# Annotated Walk-Through: Redesigning a Nanobody Against a DUF3297 Family Protein

The target is a DUF3297 family protein from Roseateles.

Target sequence, numbered from its first residue: MSDTAAKPELPDHLSVDPRSPHYNAAVVEFDIGIRFNDKERFDVEEYCLSEGWIKVPVGRKVDRQGRPLTIKLKGKVEAFYK

Starting nanobody sequence, numbered the same way, straight through: QVQLQESGGGLVQAGGSLRLSCAASGSTGEFGYMGWYRQAPGKQREFVAISYGGVTSYAGSVKGRFTISRDNAKNTVYLQMNSLEPEDTAVYYCNVMRTLKLYWGQGTQVTVSA

Predicted starting complex, target first:
């Protein structure tokens, strides 16, 4: 059957940033997929299912700390374990 | 479980060139972005270049001299560094993001002598 702990239920709101209140170490140790408007994206840094948005990097801008800036995209969001 | 392996650092004279490579292994599938950062002694880590969705962006100090590229078949990102200057001396770090996970390489030293 299972050889270790079962995967936790995916949260409504999850962030890649360990300093965020929405970070969840137990969840992010697994590979997670996100579909946005029925298309899988690979650049999601944060999502919220109930509010229907994802945050993705803009790609050509960084903050003063060298981290890619993100933008919020509103739409249909699905999260799943791969 | 993504593992990053950087290579291509070393010692070079001012005006010279180096090509850094960073291969991602241990995972199949697409990455969100791949990029390069650097940290000089006594300074904070700073952005160098990023490749995301066919778009590239560069720090102003390296624009025109450095070129980022990626080979998606090999899950590898490159940094071609031309016209190197002593102020480019730093540890260069590969950074990749796959959905809700960030991965950092161990860094490769680049030293540019006058």
């Amino acid at each position: 059957m299972s050889d270790t702990a079962a995967k936790p239920e995916l949260p409504d709101h999850l962030s890649v940033d360990p300093r965020s209140p929405h970070y969840n170490a137990a969840v992010v140790e697994f590979d997670i997929g996100i579909r946005f408007n029925d298309k899988e994206r690979f650049d999601v840094e944060e999502y919220c299912l109930s509010e229907g948005w994802i945050k993705v990097p803009v790609g050509r801008k960084v903050d003063r700390q060298g981290r890619p800036l993100t933008i919020k995209l509103k739409g249909k969001v699905e999260a799943f374990y791969k | 479980q993504v593992q990053l392996q950087e290579s291509g650092g070393g010692l070079v004279q001012a005006g010279g060139s180096l090509r850094l490579s960073c291969a991602a292994s241990g995972s199949t599938g697409e990455f969100g972005y791949m990029g390069w950062y650097r940290q000089a002694p006594g300074k904070q880590r700073e952005f160098v270049a990023i490749s995301y969705g066919g778009v590239t962006s560069y720090a102003g100090s390296v624009k025109g001299r450095f070129t980022i590229s990626r080979d998606n078949a090999k899950n590898t990102v490159y940094l071609q560094m031309n016209s190197l200057e002593p102020e480019d001396t730093a540890v260069y770090y590969c950074n990749v993001m796959r959905t809700l996970k960030l991965y950092w390489g161990q860094g490769t030293q680049v030293t540019v002598s006058a």

All structures and outcomes below were computed, not measured, and no effect described here has been checked at the bench.

## 1. E30P/G32A

The starting nanobody served as the first parent sequence. Both substitutions fell in CDR1, its first binding loop. Binder Glu30 packed against the target's Phe42, and binder Gly32 shared a backbone-to-backbone hydrogen bond with the same residue.

In comparison to the parent sequence, the candidate carrying E30P/G32A was predicted to show a gain in affinity for the target, so it became the new parent. Pro30 still packed on Phe42, while Ala32 gave up the hydrogen bond and packed on Asp43. In CDR3, binder Thr99 gained side-chain hydrogen bonds to the backbone of Asp43 and Val44. An uncharged residue may suit Phe42 better than glutamate did.

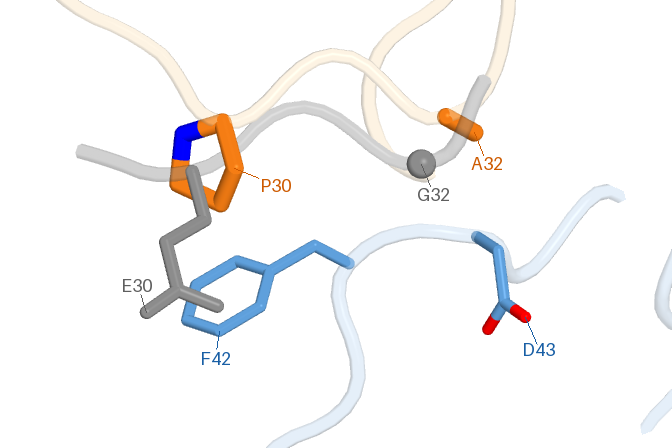
Close-up of E30P/G32A, with the old side chains in gray, the new ones in orange, and the target's Phe42 and Asp43 in blue. These views use one predicted model apiece and draw its polar contacts as dashes; the description keeps to bonds found in a majority of the models.

## 2. P30F/S57W

Pro30 packed on the target's Phe42. Ser57, in CDR2, used its side chain to hydrogen-bond to the backbone of Arg60.

With P30F/S57W made, the binder was predicted to bind the target far worse, and the parent sequence was kept. The model did not settle on a reliable placement, so the new contacts cannot be read. Tryptophan is much larger than serine, and crowding at position 57 is one possible cause.

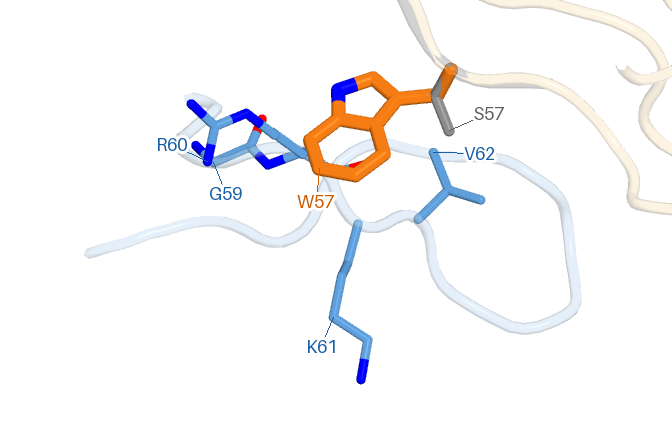
Close-up of S57W, laid onto the earlier design's pose, near the target's Gly59, Arg60, Lys61 and Val62.

## 3. S57Y/T99S

Ser57 held the same hydrogen bond to Arg60's backbone. Thr99 packed on the target's Ile34 and Phe42, its side chain hydrogen-bonded to the backbone of Arg41, Phe42, Asp43 and Val44, and its own backbone bonded to that of Phe42.

In terms of predicted binding, S57Y/T99S was a step backward from the parent sequence, which remained in place. No trustworthy pose emerged. Serine keeps threonine's hydroxyl but lacks its methyl group, so weaker packing on Ile34 and Phe42 is a reasonable guess.

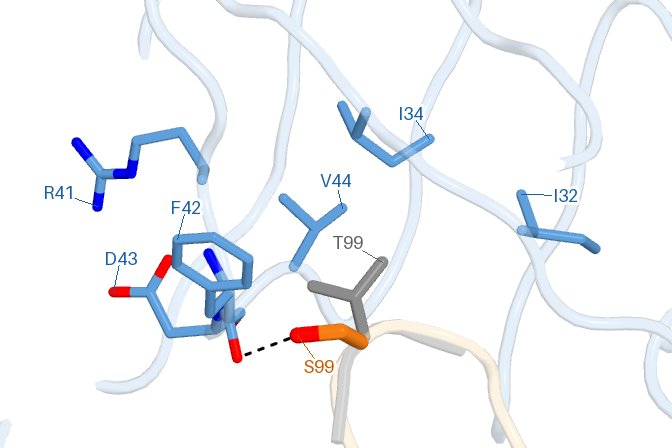
Close-up of T99S, with the target's Ile32, Ile34, Arg41, Phe42, Asp43 and Val44.

## 4. S57D/T99S

This candidate repeated T99S but placed aspartate at position 57, so the same contacts with Arg60 and the strand around Phe42 were at stake.

For binding to the target, S57D/T99S was predicted to be strongly detrimental, and the parent sequence stood. Because T99S was common to both candidates, the comparison with the previous one suggests that Asp57 was tolerated less well than Tyr57. The contacts do not explain why: the pose was again uncertain, and a negative charge near Arg60 would not obviously be unwelcome.

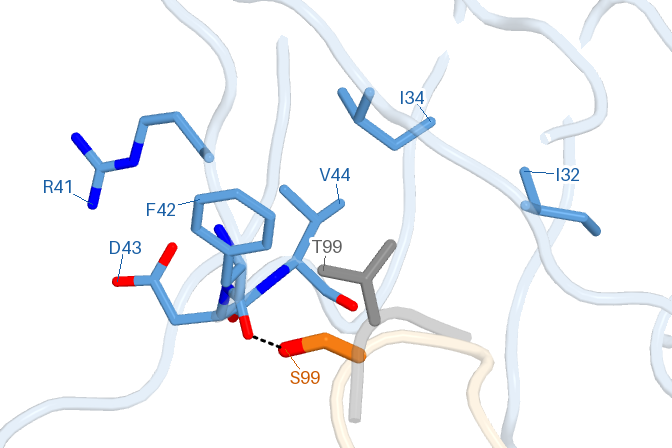
Close-up of T99S in the S57D/T99S candidate, with the target's Ile32, Ile34, Arg41, Phe42, Asp43 and Val44.

## 5. P30Y/M97L

Pro30 packed on the target's Phe42, and Met97, in CDR3, packed on Asp43 and Glu45.

The P30Y/M97L variant's engagement with the target likely faded, and the parent sequence was retained. The predicted structure was too uncertain to show what either new side chain touched. Both replacements were hydrophobic or aromatic, like the surfaces nearby, so polarity alone offers no clear explanation.

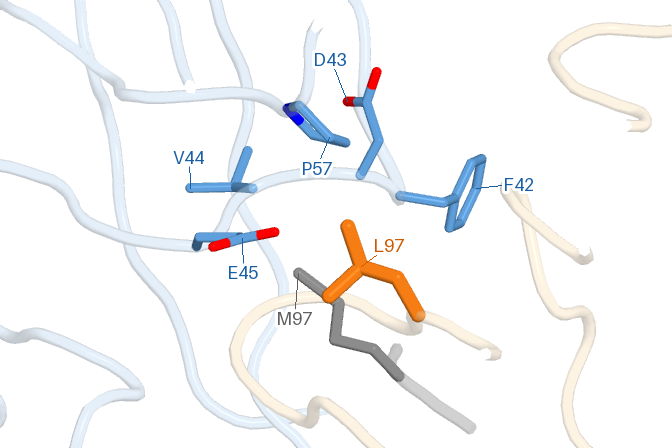
Close-up of M97L, with the target's Phe42, Asp43, Val44, Glu45 and Pro57.

## 6. G29D/M97F

Gly29, in CDR1, had no lasting contact with the target. Met97 packed on Asp43 and Glu45.

In comparison to the parent sequence, the candidate carrying G29D/M97F was predicted to show a gain in affinity for the target, and it became the new parent. Asp29 formed a salt bridge with the target's Lys82 and packed on Phe42, though it also sat near the like-charged Glu40. Phe97 reached Val16 and Val44 as well as Asp43 and Glu45. The opposite charges and the larger aromatic surface may both have helped, but their shares cannot be separated.

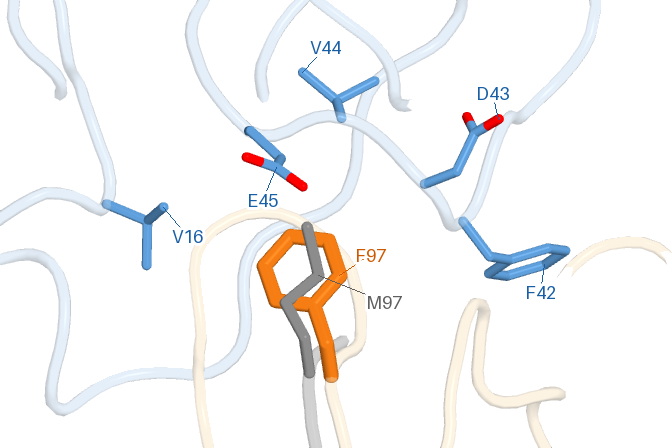
Close-up of M97F, with the target's Val16, Phe42, Asp43, Val44 and Glu45.

## 7. Y52V/S57N

Both positions lie in CDR2. Tyr52 packed on the target's Pro57 and Pro68, and its side chain hydrogen-bonded to the backbone of Val58. Ser57 by now only grazed Val62.

With Y52V/S57N made, the binder was predicted to bind the target better, and this candidate became the parent sequence. Val52 packed on Pro57, Val58, Gly59 and Pro68. Asn57 packed on Val62 and hydrogen-bonded through its side chain to Gly59's backbone. These contacts may have outweighed the loss of binder Arg98's salt bridge with Asp31.

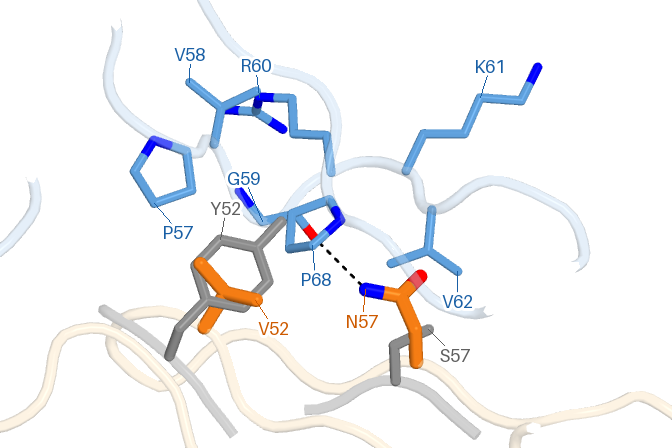
Close-up of Y52V/S57N, with the target's Pro57, Val58, Gly59, Arg60, Lys61, Val62 and Pro68.

## 8. V55Y/L102F

Val55, in CDR2, packed on the target's Gly59. Leu102, late in CDR3, had no lasting contact.

In terms of predicted binding, V55Y/L102F was a large step backward from the parent sequence, which was left unchanged. No dependable pose was available. Both new side chains were bulkier, so crowding is possible, but neither substitution can be singled out.

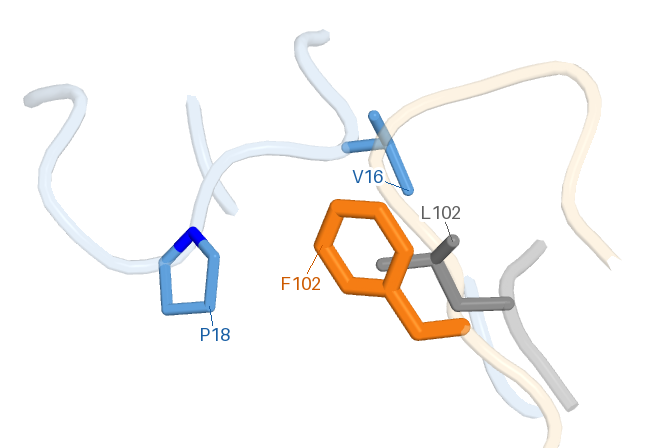
Close-up of L102F, laid onto the earlier design's pose, near the target's Val16 and Pro18.

## 9. V55L/Y103R

Val55 packed on the target's Gly59, while Tyr103, at the end of CDR3, made only passing contact with Asp31.

For binding to the target, V55L/Y103R was predicted to be strongly detrimental, and the parent sequence held its place. The result is hard to explain: leucine is only modestly larger than valine, arginine could in principle attract Asp31, and the model's placement was unreliable.

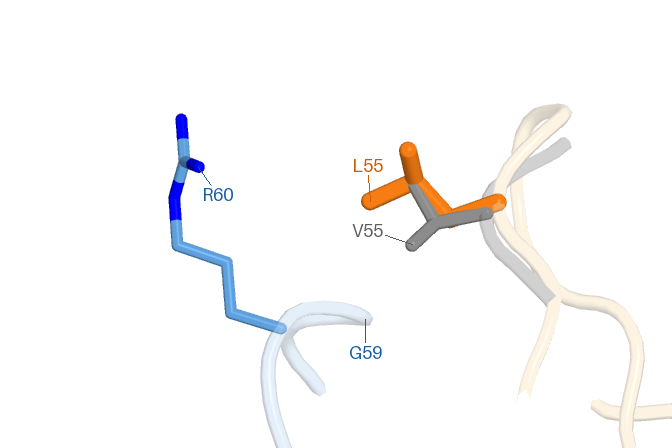
Close-up of V55L, laid onto the earlier design's pose, near the target's Gly59 and Arg60.

## 10. P30L/F97I

Pro30 packed on the target's Phe42. Phe97 packed on Val16, Asp43, Val44 and Glu45.

The P30L/F97I variant's engagement with the target likely faded sharply, so the parent sequence was kept. The whole binder moved in the model. Leu30 now packed on Arg60, and Ile97 on Val16, Pro18 and Tyr23, while Asp29 lost both Phe42 and its salt bridge with Lys82. Isoleucine lacks phenylalanine's aromatic ring, which may have weakened the original placement.

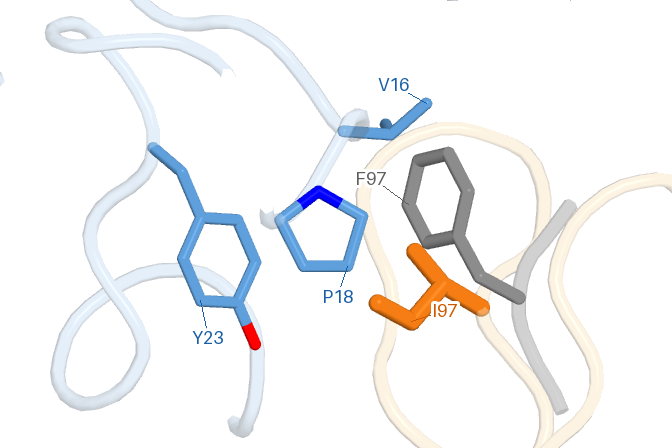
Close-up of F97I, with the old binder laid onto the new pose, near the target's Val16, Pro18 and Tyr23.

## 11. L100K/K101R

Leu100, in CDR3, packed on the target's Leu14, Ser15, Val16, Ile32 and Tyr47, and shared a backbone-to-backbone hydrogen bond with Val44. The side chain of neighboring Lys101 hydrogen-bonded to Glu29's backbone and formed a salt bridge with Asp31.

In comparison to the parent sequence, the candidate carrying L100K/K101R was predicted to show a large loss of affinity for the target, and it was set aside. Lys100 packed instead on Phe30 and Asp31, and Arg101 merely brushed Val28 and Glu29. A charged side chain probably fits poorly where leucine met a largely hydrophobic surface.

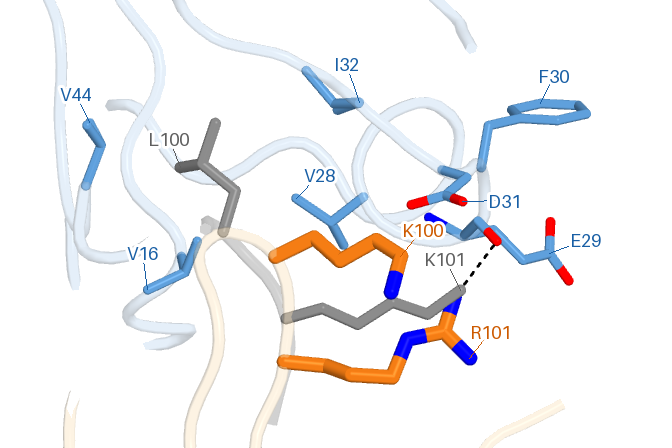
Close-up of L100K/K101R, with the target's Val16, Val28, Glu29, Phe30, Asp31, Ile32 and Val44.

## 12. F97S/L100V

Phe97 covered the target's Val16, Asp43, Val44 and Glu45, and Leu100 filled the patch around Leu14, Val16 and Ile32.

With F97S/L100V made, the binder was predicted to bind the target far worse, and the parent sequence remained. Ser97 had only slight contact with Phe42. Val100 kept the backbone hydrogen bond with Val44 but packed on just Leu14, Val44 and Glu45. Both side chains were smaller, so lost packing is the likely reason.

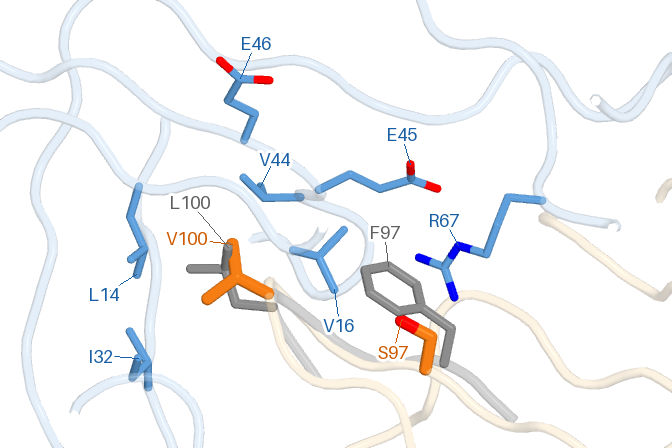
Close-up of F97S/L100V, with the target's Leu14, Val16, Ile32, Val44, Glu45, Glu46 and Arg67.

## 13. F97R/K101S

Phe97 made the same four packing contacts, and Lys101 held its salt bridge with the target's Asp31 and its hydrogen bond to Glu29's backbone.

In terms of predicted binding, F97R/K101S was a large step backward from the parent sequence, which was not replaced. The pose shifted. Arg97 hydrogen-bonded to Gly66's backbone but lay near the like-charged Arg67, while Ser101 hydrogen-bonded to the backbone of Phe30 and Ile32. Repulsion between the arginines may have contributed.

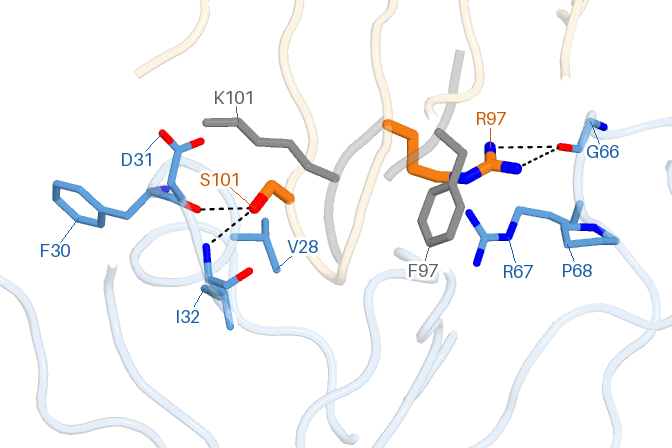
Close-up of F97R/K101S, with the target's Val28, Phe30, Asp31, Ile32, Gly66, Arg67 and Pro68.

## 14. Y33F/L100N

Tyr33, in CDR1, packed on the target's Pro57 and Pro68. Leu100 made its usual hydrophobic contacts and its backbone bond with Val44.

For binding to the target, Y33F/L100N was predicted to be strongly detrimental, and the parent sequence carried on. Phe33 kept both proline contacts. Asn100 packed only on Ile32 and hydrogen-bonded to Phe30's backbone, losing the bond with Val44. The polar residue at position 100 is therefore the likelier culprit, though the pair was not separated.

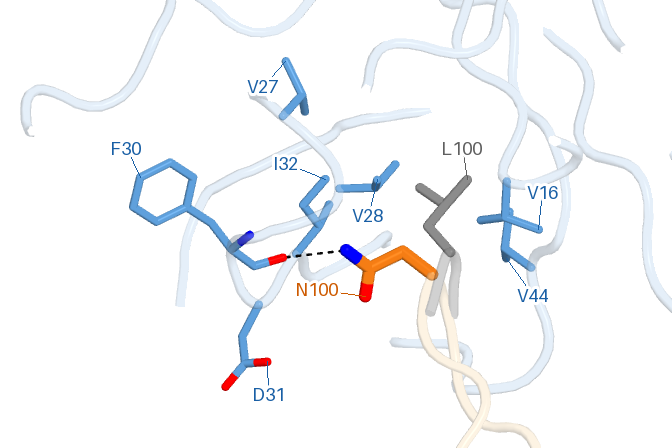
Close-up of L100N, with the target's Val16, Val27, Val28, Phe30, Asp31, Ile32 and Val44.

## 15. R98H/K101G

Arg98, in CDR3, packed on the target's Phe42. Lys101 bridged to Asp31 and hydrogen-bonded to Glu29's backbone.

The R98H/K101G variant's engagement with the target likely faded, and the parent sequence was retained. His98 kept only a light touch on Phe42, and Gly101 a light touch on Val16. Glycine has no side chain with which to replace lysine's salt bridge, a plausible source of the loss.

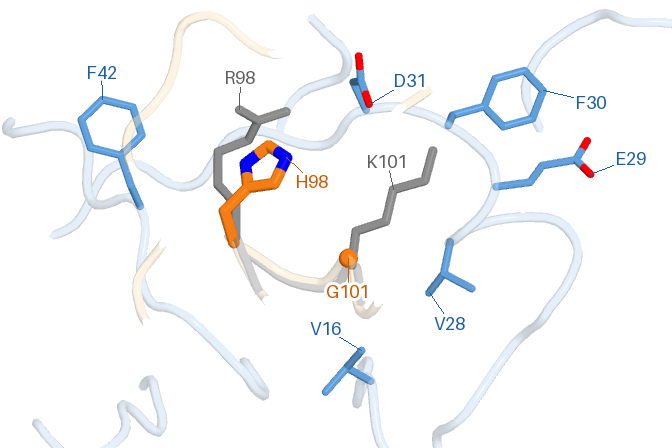
Close-up of R98H/K101G, with the target's Val16, Val28, Glu29, Phe30, Asp31 and Phe42.

## 16. D29R/T99R

Asp29 packed on the target's Phe42 and paired with Lys82. Thr99 packed on Ile34 and Phe42 and made its network of backbone hydrogen bonds from Arg41 to Val44.

In comparison to the parent sequence, the candidate carrying D29R/T99R was predicted to show a large loss of affinity for the target, and it was dropped. The new arrangement could not be modelled with confidence. Arg29 would bring a positive charge toward Lys82, where the parent offered a negative one.

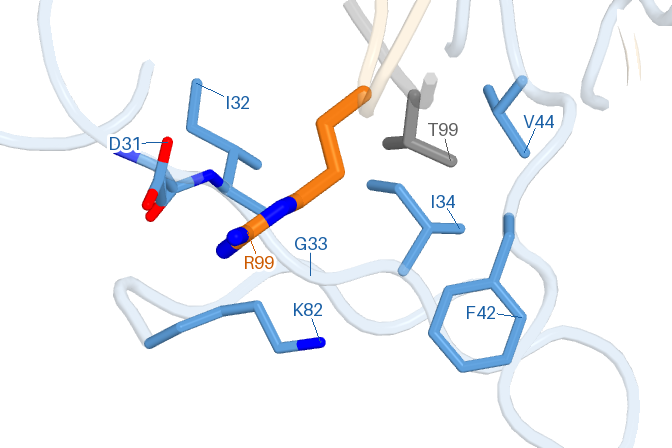
Close-up of T99R, laid onto the earlier design's pose, near the target's Asp31, Ile32, Gly33, Ile34, Phe42, Val44 and Lys82.

## 17. N57Y/T99L

Asn57 packed on the target's Val62 and hydrogen-bonded to Gly59's backbone. Thr99 held the same packing and hydrogen bonds as before.

With N57Y/T99L made, the binder was predicted to bind the target far worse, and the parent sequence stayed. Tyr57 packed on Arg60, Lys61 and Val62. Leu99 packed on Asp31 and Phe42 and kept the backbone-to-backbone bond with Phe42, but leucine's side chain cannot form threonine's hydrogen bonds, which may account for part of the loss.

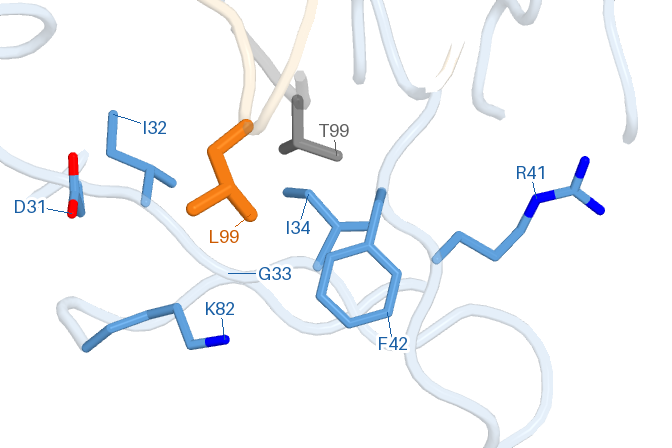
Close-up of T99L, with the target's Asp31, Ile32, Gly33, Ile34, Arg41, Phe42 and Lys82.

## 18. F97R/L100K

Phe97 and Leu100 together covered the target's Leu14, Val16, Ile32, Val44 and Tyr47, along with nearby polar residues.

In terms of predicted binding, F97R/L100K was a large step backward from the parent sequence, which was kept. The model offered no firm pose. Two positive charges replaced two hydrophobic side chains, a likely mismatch with this surface.

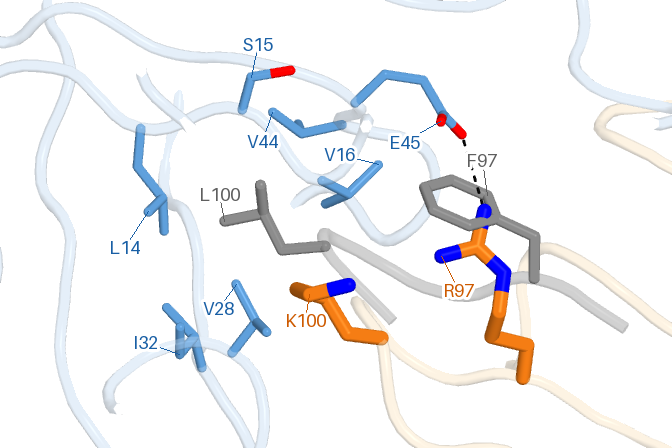
Close-up of F97R/L100K, with the target's Leu14, Ser15, Val16, Val28, Ile32, Val44 and Glu45.

## 19. D29L/Y33S

Asp29 packed on the target's Phe42 and formed the salt bridge with Lys82. Tyr33 packed on Pro57 and Pro68.

For binding to the target, D29L/Y33S was predicted to be strongly detrimental, and the parent sequence was unchanged. Leu29 only skimmed Lys82, and Ser33 had no lasting contact. Leucine cannot form a salt bridge and serine is far smaller than tyrosine, so both changes may have cost binding.

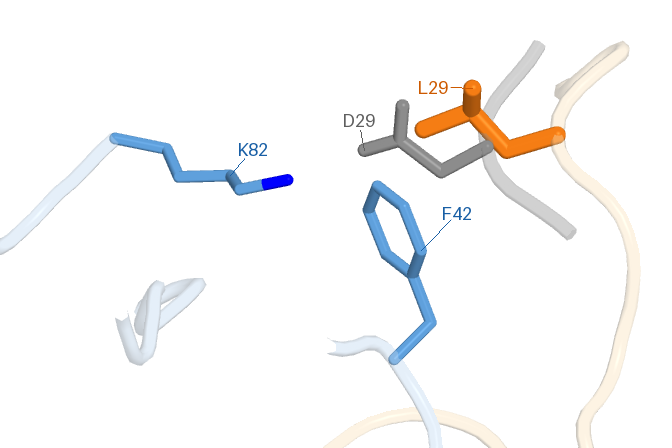
Close-up of D29L, with the target's Phe42 and Lys82.

## The final design

The overall best was the parent sequence established by Y52V/S57N. It combined G29D, E30P, G32A, Y52V, S57N and M97F, and was predicted to bind far better than the starting nanobody.

Final nanobody sequence: QVQLQESGGGLVQAGGSLRLSCAASGSTDPFAYMGWYRQAPGKQREFVAISVGGVTNYAGSVKGRFTISRDNAKNTVYLQMNSLEPEDTAVYYCNVFRTLKLYWGQGTQVTVSA

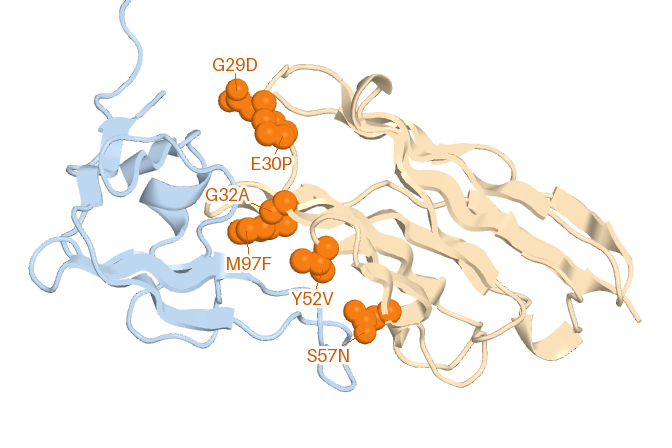
The whole final complex, with the target in pale blue, the binder in pale orange, and the side chains that differ from the start as orange spheres.

## What this target wants from a binder

Every candidate changed two positions at once, so these lessons describe what the predictions favored, not proven effects of single residues.

CDR3 carried much of the modelled interface. Position 100 favored leucine, facing the target's Leu14, Val16, Ile32 and Tyr47; candidates with lysine, asparagine or even valine there all fell far behind. Position 97 favored phenylalanine, and pairs containing leucine, isoleucine, serine or arginine lost ground. Threonine at 99 combined packing with side-chain hydrogen bonds, and serine, leucine and arginine all appeared in losing pairs. Lysine at 101 suited Asp31 and Glu29's backbone; arginine, serine and glycine did not match it in the pairs tried.

In CDR1, the predictions favored a negative charge at 29 to meet Lys82, proline at 30 against Phe42, and an aromatic residue at 33 beside Pro57 and Pro68. In CDR2, they favored compact valines at 52 and 55 and asparagine at 57, near Gly59 and Val62.

The main things to avoid are charged or polar replacements at 97 and 100, positive charge near Lys82, and added bulk at 55 or 57. The advice on bulk is the least certain, because most of those candidates lacked a reliable pose.